# Mutating a nanobody against S-adenosylmethionine decarboxylase

An arginine on a helix of *Actinoplanes* S-adenosylmethionine decarboxylase marked the target site, where it met the CDR3 loop of a 112-residue nanobody. All structures and binding effects described here came from calculation rather than experiment.

Target sequence: MTRRGHQPSDGEFIFGLELVMDIDGCAPDVISDPGALRRYIAGLVEHIKMKPFGETWLHHFGHASAVAAGFTAFQAIETSSIIVHVSEGLDRVHINVFSCMPFDTGLAMDYSETFFGGSDTTFSILAR

Starting nanobody: EVQLVESGGGLVQAGGSLRLSCVASGILVSKHILAWYRQPPGNERDWVATIVGSYLLYADSVKGRFTVSRDNAKNTLYLQMNSLEPEDTATYYCWDYNSDIWGQGTLVTVSS

In silico complex, binder last:
């Protein structure tokens, strides 16, 4: 497991955060399973102490291109959001966690990497 | 086949301690997101604790009294429960987030 990315400096005042991460080497049977993706989002929301609003929007786009095929999931959170895009052909997930409140981004990354079984993560943490 | 088998439940007096075990097969506890949940009699299943990587996470109601841990050599998840209260009475389950497999549960009864 390797992790590369950028984050705000220590001491910077932060009202909210956005975690952007791409995880490579994901388990193919997890990223193609809508039940697994719903569990992922529910667990992430719970562990970073967020409150979901409404049901998870989740649809598969089964294009002929291997890199275009995959699920897209969106979860509204009160004043926040989680977006997941899967590329089945690359065994990769793209994840955005936006919040108007601080959250533990290290936990979010560890949880996400462990859930998907990923080998490499590229991330950015943005002050919002 | 993934299996999780809980043990260590029983009757204990308020203020007492118990240690629950969850022996896993078909997975490595070191590589999965594992949790303890509990279901009080007549109620919904409530989250208790999660272990993921180096993070140990607890519900507010058990913080400071319960400790989750794992022994990778024994492929076992533990829940150490101290300062037990009657409100802790429940069937305790372990759950593997990755495989969505639950154990069968172990009953903990805390008497006053």
């Amino acid at each position: 497991m390797t992790r590369r990315g950028h984050q705000p400096s220590d001491g910077e005042f932060i009202f909210g955060l956005e975690l952007v991460m791409d995880i490579d080497g994901c388990a193919p049977d997890v990223i193609s399973d809508p039940g697994a993706l719903r569990r992922y989002i529910a667990g992430l929301v719970e562990h970073i102490k967020m409150k979901p609003f409404g049901e998870t929007w989740l649809h598969h786009f089964g294009h002929a291109s291997a890199v275009a095929a995959g699920f897209t999931a969106f979860q509204a959170i009160e004043t926040s959001s989680i977006i997941v895009h899967v590329s089945e052909g690359l065994d990769r997930v793209h994840i955005n966690v936006f919040s108007c409140m601080p959250f533990d981004t290290g936990l979010a990354m560890d949880y996400s990497e462990t859930f998907f079984g990923g080998s490499d993560t590229t991330f950015s943490i943005l002050a919002r | 086949e993934v299996q999780l088998v809980e043990s260590g439940g029983g009757l204990v007096q308020a203020g007492g301690s118990l240690r629950l075990s969850c022996v896993a097969s078909g997975i490595l506890v070191s590589k999965h997101i594992l949790a303890w949940y509990r279901q009080p009699p007549g109620n919904e299943r409530d989250w208790v604790a999660t272990i993921v990587g180096s993070y140990l996470l607890y519900a507010d109601s058990v913080k400071g009294r319960f400790t989750v841990s794992r022994d990778n050599a024994k492929n076992t998840l533990y829940l150490q429960m101290n300062s037990l209260e009657p409100e802790d009475t429940a069937t305790y389950y372990c759950w593997d987030y990755n495989s969505d497999i639950w154990g069968q549960g172990t009953l903990v009864t805390v008497s006053s």

Numbering is sequential along each chain, not by an antibody scheme. The arginine, target R39, shared its helix with E46 and H47, while another target helix presented L107, D110, Y111, T114 and F115. Each round mutated the binder and compared the variant with the baseline, the best design up to that point.

## 1. T to Y at position 50 and L to F at position 57

In CDR2, T50 hydrogen-bonded to and rested against target H47, while L57 touched target H47 and L107. The paired mutations were predicted to destabilize the complex greatly and were dropped. No reliable pose emerged. Two aromatic rings may have crowded H47, but their effects could not be separated.

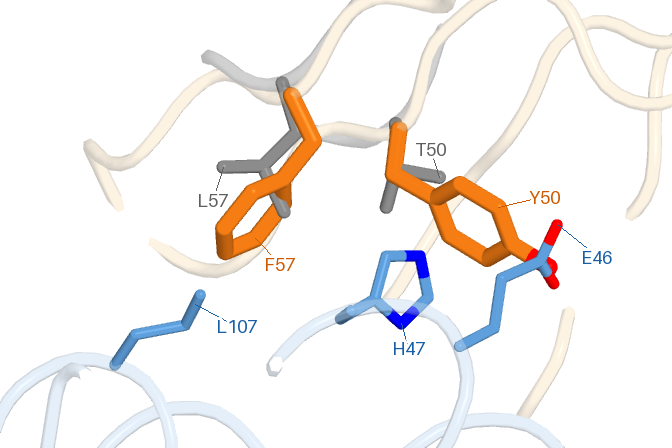
T to Y at 50 and L to F at 57, overlaid on the baseline pose near target E46, H47 and L107, with old side chains gray, new ones orange and target residues blue. The close-ups each come from a single predicted structure, whose polar contacts are dashed; the text follows the consensus of the predictions, so the two can differ.

## 2. Y to W at position 58

Y58 in CDR2 had no consistent contact with the target. All told, the tryptophan variant was predicted to bind more weakly and was set aside. Its placement was uncertain, and the contacts did not explain the loss.

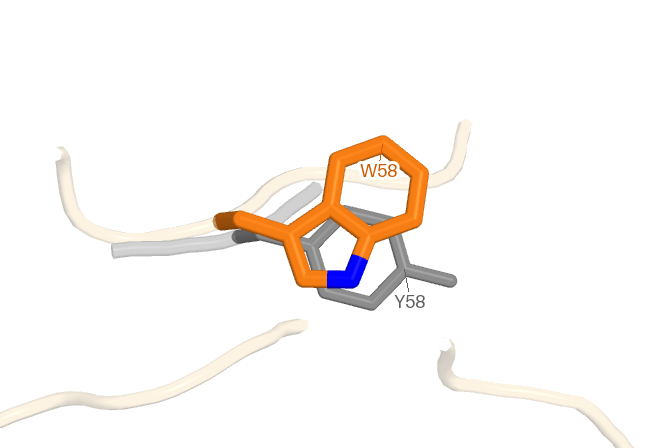
Y to W at 58, with no target residue near enough to draw.

## 3. I to L at position 33

I33 in CDR1 lay against target Y111, T114 and F115. Were the binder to take on leucine, the expected result would be a large loss of binding, so isoleucine stayed. The variant could not be placed reliably. Because the two residues are isomers, this largely hydrophobic patch probably selected for shape.

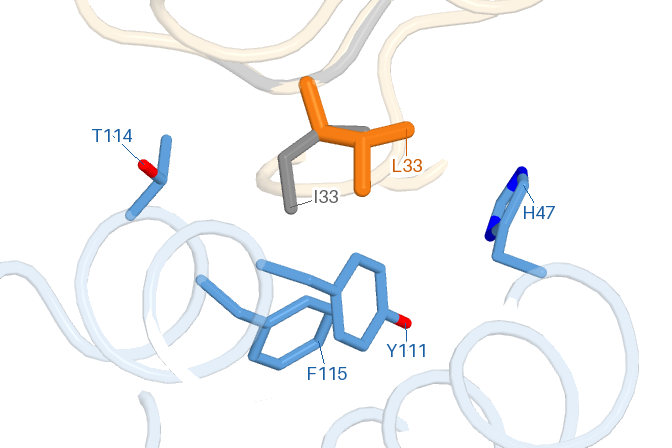
I to L at 33, overlaid on the baseline pose near target H47, Y111, T114 and F115.

## 4. Y to T at position 58 and N to D at position 98

Y58 made no lasting target contact, whereas N98 in CDR3 hydrogen-bonded through its backbone to target R39 and also to the backbone of target T114. The predicted consequence was greatly weakened binding, and neither mutation was kept. No dependable pose was found. Aspartate cannot donate a side-chain hydrogen bond to a backbone carbonyl as asparagine can, though the threonine may also have contributed.

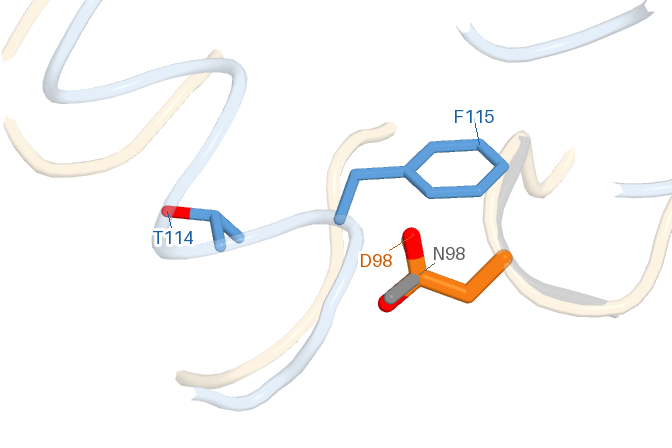
N to D at 98, overlaid on the baseline pose near target T114 and F115.

## 5. I to P at position 33 and D to T at position 100

I33 covered target Y111, T114 and F115, and D100 in CDR3 formed a salt bridge with target R39. The computed outcome for binding was a steep decline, and the baseline stood. The bound position was unresolved. Proline could have distorted the backbone, threonine removed the negative charge, and either might have sufficed.

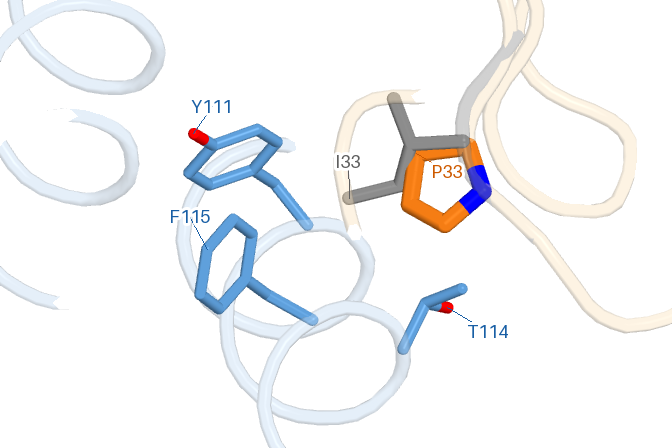
I to P at 33, overlaid on the baseline pose near target Y111, T114 and F115.

## 6. Y to K at position 97

Y97 in CDR3 touched target H47 and F115, hydrogen-bonded to H47, and bonded through its backbone to target R39. Lysine was predicted to destabilize the complex severely and was rejected. No trustworthy pose resulted. A positive charge was probably ill suited to a partly hydrophobic site beside R39.

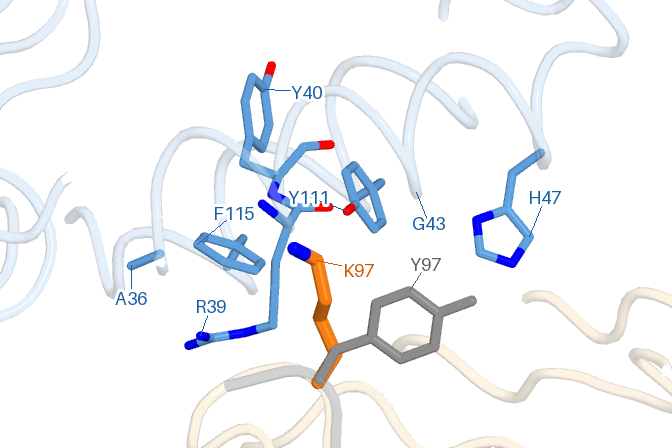
Y to K at 97, overlaid on the baseline pose near target R39, H47, Y111 and F115.

## 7. H to N at position 32

H32 in CDR1 only grazed target T114. Overall, the asparagine variant was expected to bind more weakly and was not retained. Its pose was uncertain, and so marginal a contact did not account for the decline.

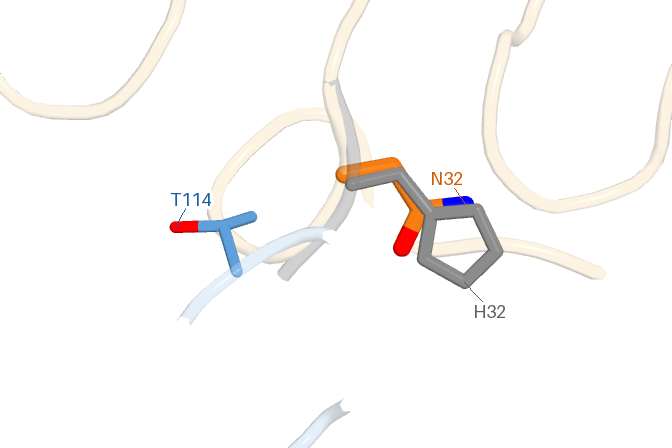
H to N at 32, beside target T114.

## 8. D to Y at position 100

D100 lay against target R39 and paired with its charge. With tyrosine in its place, the model projected a large loss of binding, so aspartate remained. No convincing pose was obtained. Losing the salt bridge was a plausible cause, although the added bulk may also have mattered.

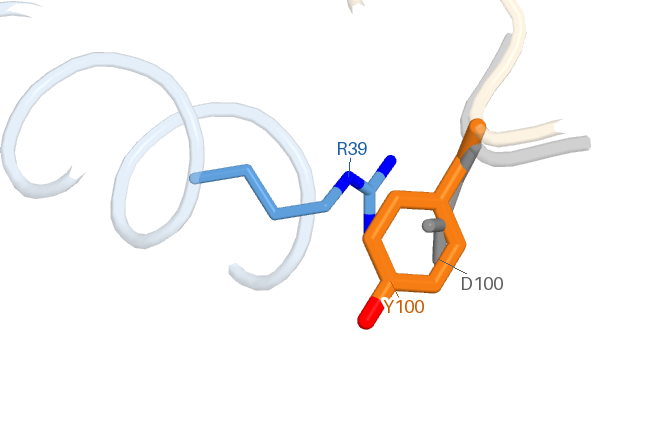
D to Y at 100, beside target R39.

## 9. I to M at position 33

The branched side chain of I33 sat on target Y111, T114 and F115. The modelled consequence of methionine was much weaker binding, and it was discarded. The variant had no well-defined pose. Together with the leucine and proline variants, this suggested that the patch needed the β-branched shape of isoleucine as well as its hydrophobicity.

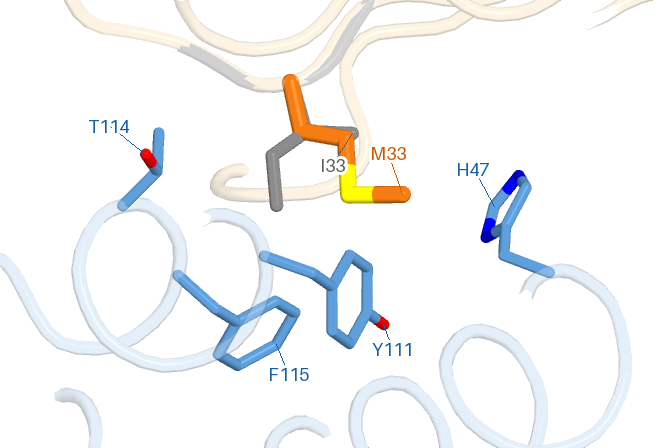
I to M at 33, overlaid on the baseline pose near target H47, Y111, T114 and F115.

## 10. L to I at position 57

L57 contacted target H47 and L107. With isoleucine, the predicted outcome for binding was an improvement, and this variant became the baseline.

I57 kept the same partners, but contacts changed around target K49. Binder W47 now touched it, the Y58 backbone hydrogen-bonded to it, and D60 formed a salt bridge with it, while its unfavorable proximity to binder K63 disappeared. Branching nearer the backbone may have let this stretch settle more closely against the target.

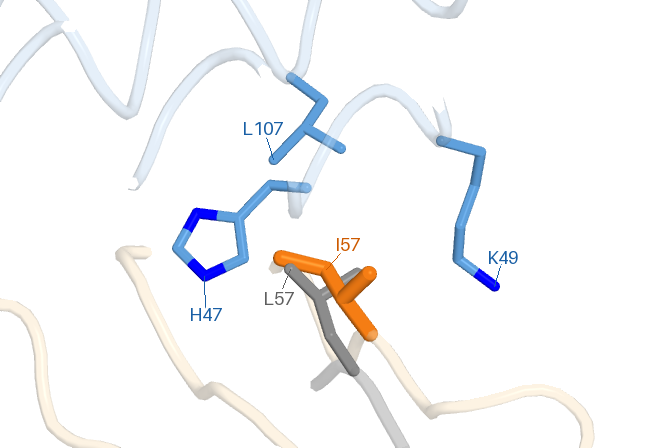
L to I at 57, with target H47, K49 and L107.

## 11. V to I at position 52

V52 in CDR2 rested on target T114. Isoleucine was predicted to destabilize the complex markedly, and valine was retained. The variant could not be positioned with confidence. The space against the helix may have been too tight for an extra carbon.

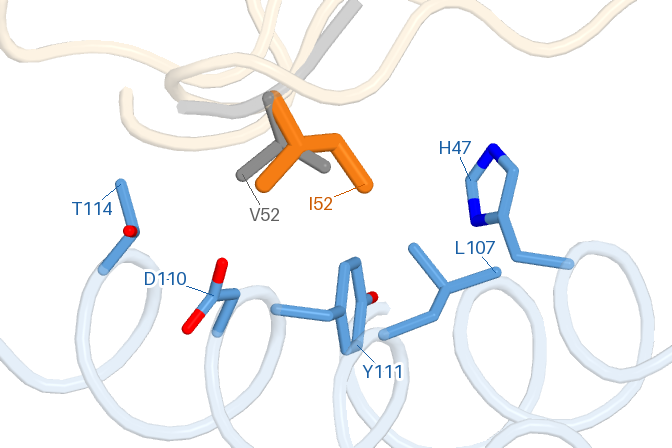
V to I at 52, with target H47, L107, D110, Y111 and T114.

## 12. T to N at position 50 and W to A at position 95

T50 touched and hydrogen-bonded to target H47, and W95 in CDR3 lay against target R39. On the whole, the double variant was predicted to bind far more weakly and was abandoned. No reliable pose remained. Removing the ring beside R39 or altering the polar group at H47 could each have been responsible.

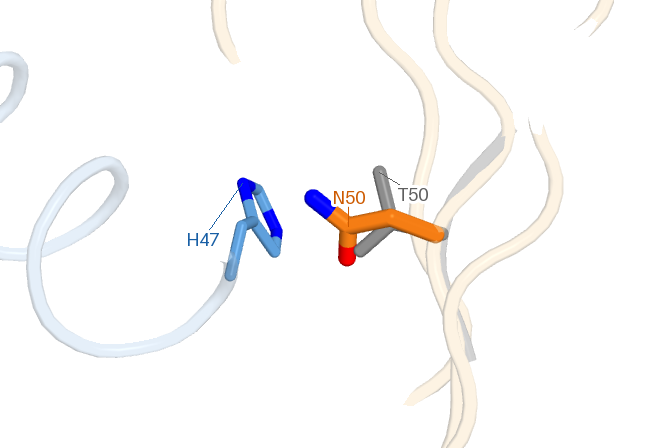
T to N at 50, overlaid on the baseline pose near target H47.

## 13. S to T at position 99

S99 in CDR3 had no persistent target contact. Were the binder to carry threonine, the expected result would be essentially no change in binding, so the baseline was kept. T99 likewise stayed clear of the target, which probably explained the tolerance. Binder K63 again approached target K49, without an evident penalty.

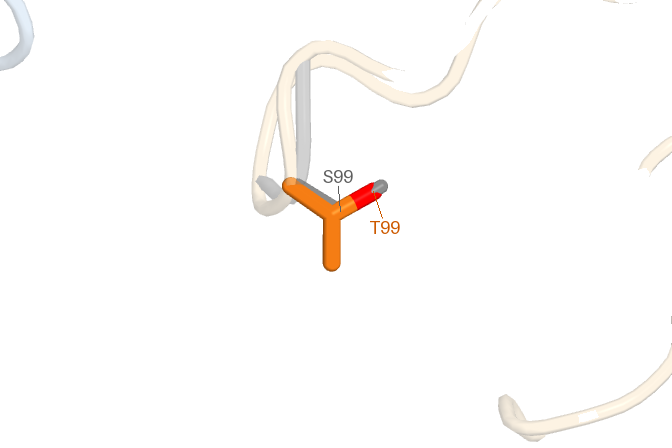
S to T at 99, with no target residue near enough to draw.

## 14. Y to H at position 97 and N to R at position 98

In this baseline, Y97 touched and hydrogen-bonded to target H47 and bonded through its backbone to target R39, while N98 bonded to the target T114 backbone. The predicted consequence was weakened binding, and the pair was dropped.

H97 kept the R39 bond but exchanged H47 for a hydrogen bond to target Y111 and contact with F115. R98 reached target V30 and bonded to R39 and the backbones of T114 and F115. However, framework Y37 lost its bond to target E46, binder W47 left target E46 and H47, and binder K63 neared target K49. The CDR3 gains apparently did not offset these framework changes.

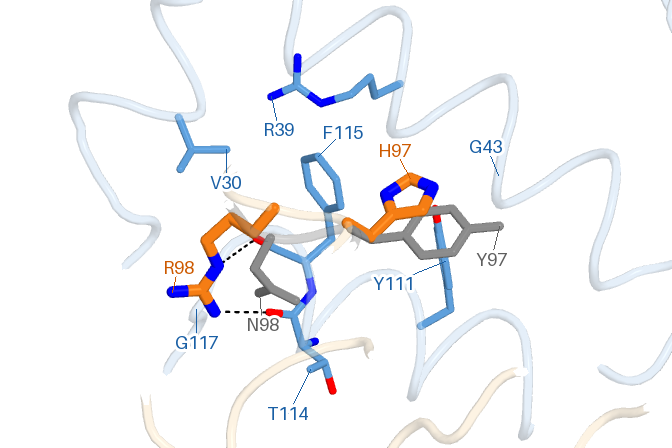
Y to H at 97 and N to R at 98, with target V30, R39, Y111, T114 and F115.

## 15. Y to L at position 97

Y97 engaged target H47 with its side chain and target R39 with its backbone. With leucine, the computed outcome for binding was an improvement, and the mutation was carried forward.

L97 retained the backbone bond, gave up H47, and nestled against target R39, Y111 and F115. A nonpolar side chain seemed to suit this pocket better than tyrosine, lysine or possibly histidine. The gain came even though binder D60 lost its salt bridge to target K49 and binder K63 returned close to that lysine.

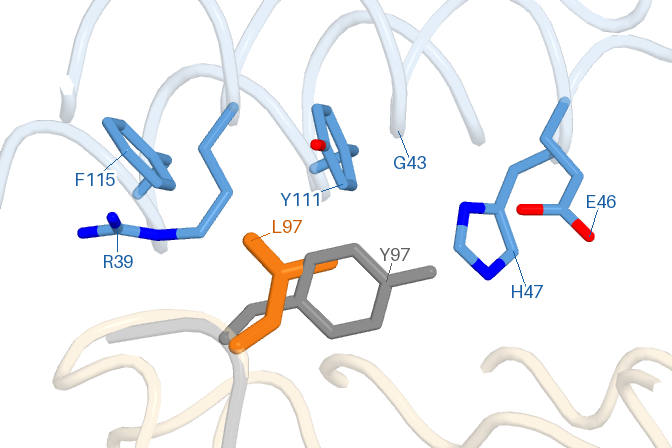
Y to L at 97, with target R39, H47, Y111 and F115.

## 16. Y to F at position 55 and D to E at position 100

Y55 in CDR2 lay across target D104, G106, L107 and D110, hydrogen-bonding to D104 and the L107 backbone. D100 paired with target R39. The mutations were predicted to destabilize the complex greatly and were not adopted.

F55 kept the packing but lost the hydrogen bonds, while E100 preserved the salt bridge. The binder S54 backbone gained a bond to target D110, but binder W47, Y58 and W95 lost contact with target H47, K49 and R39, respectively. The missing hydroxyl was a plausible cause, though the longer acid could also have shifted the interface.

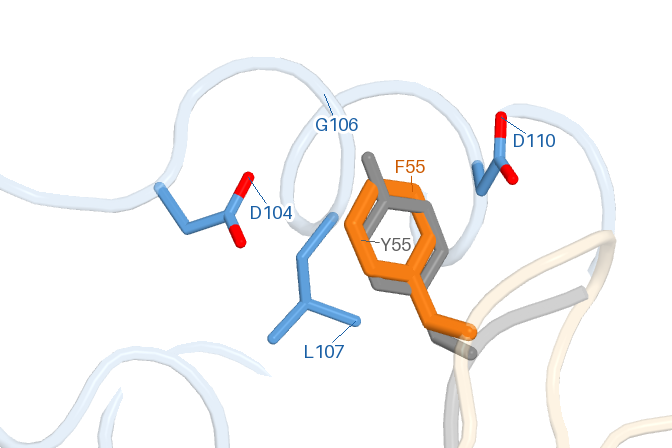
Y to F at 55, with target D104, G106, L107 and D110.

## 17. G to R at position 53 and S to E at position 54

G53 and S54 in CDR2 only brushed target D110. All told, the variant was predicted to bind more strongly and became the baseline.

R53 lay against target D110 and E113, formed salt bridges with both, and hydrogen-bonded to target T114, although it also came near the like charge of target R3. E54 made no stable contact. Charge pairing by the arginine was the likely benefit, but neither mutation was tested alone.

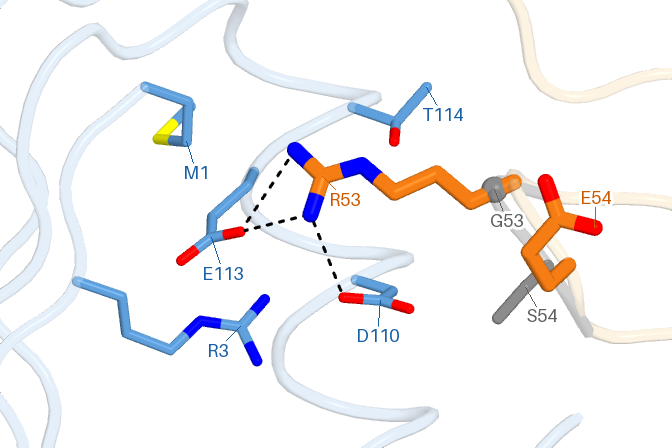
G to R at 53 and S to E at 54, with target R3, D110, E113 and T114.

## The resulting design and what the target favors

The best design came from round 17 and carried R53, E54, I57 and L97. It had a confidently modelled interface and was predicted to bind far better than the starting nanobody.

Final nanobody: EVQLVESGGGLVQAGGSLRLSCVASGILVSKHILAWYRQPPGNERDWVATIVREYLIYADSVKGRFTVSRDNAKNTLYLQMNSLEPEDTATYYCWDLNSDIWGQGTLVTVSS

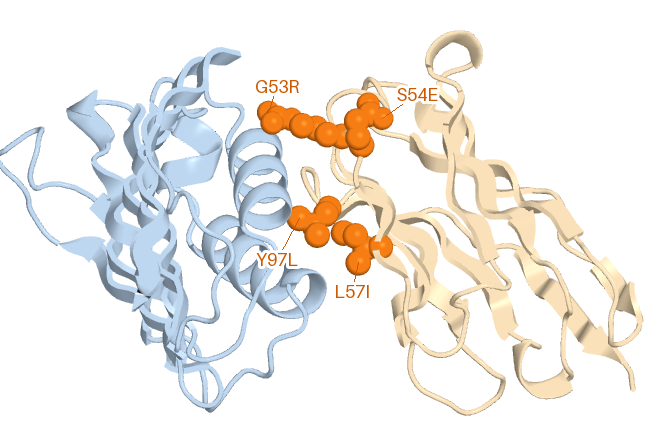
The whole final complex, with the target pale blue, the binder pale orange and side chains that differ from the start as orange spheres.

The predictions favored precisely shaped aliphatic side chains against the target helices: binder I33 and L97 on Y111 and F115, V52 on T114, and I57 on H47 and L107. Around them, they favored complementary charges, with binder D100 at target R39 and, less certainly, R53 at target D110 and E113. Binder Y37, W47, T50, Y55, W95 and N98 supplied further hydrogen bonds and packing, although none was mutated in isolation.

The predictions argued against reshaping position 33, enlarging 52, placing lysine at 97 or replacing the acid at 100 with a neutral residue. They also disfavored the replacements tried at 32 and 58, even though those side chains had little direct contact with the target.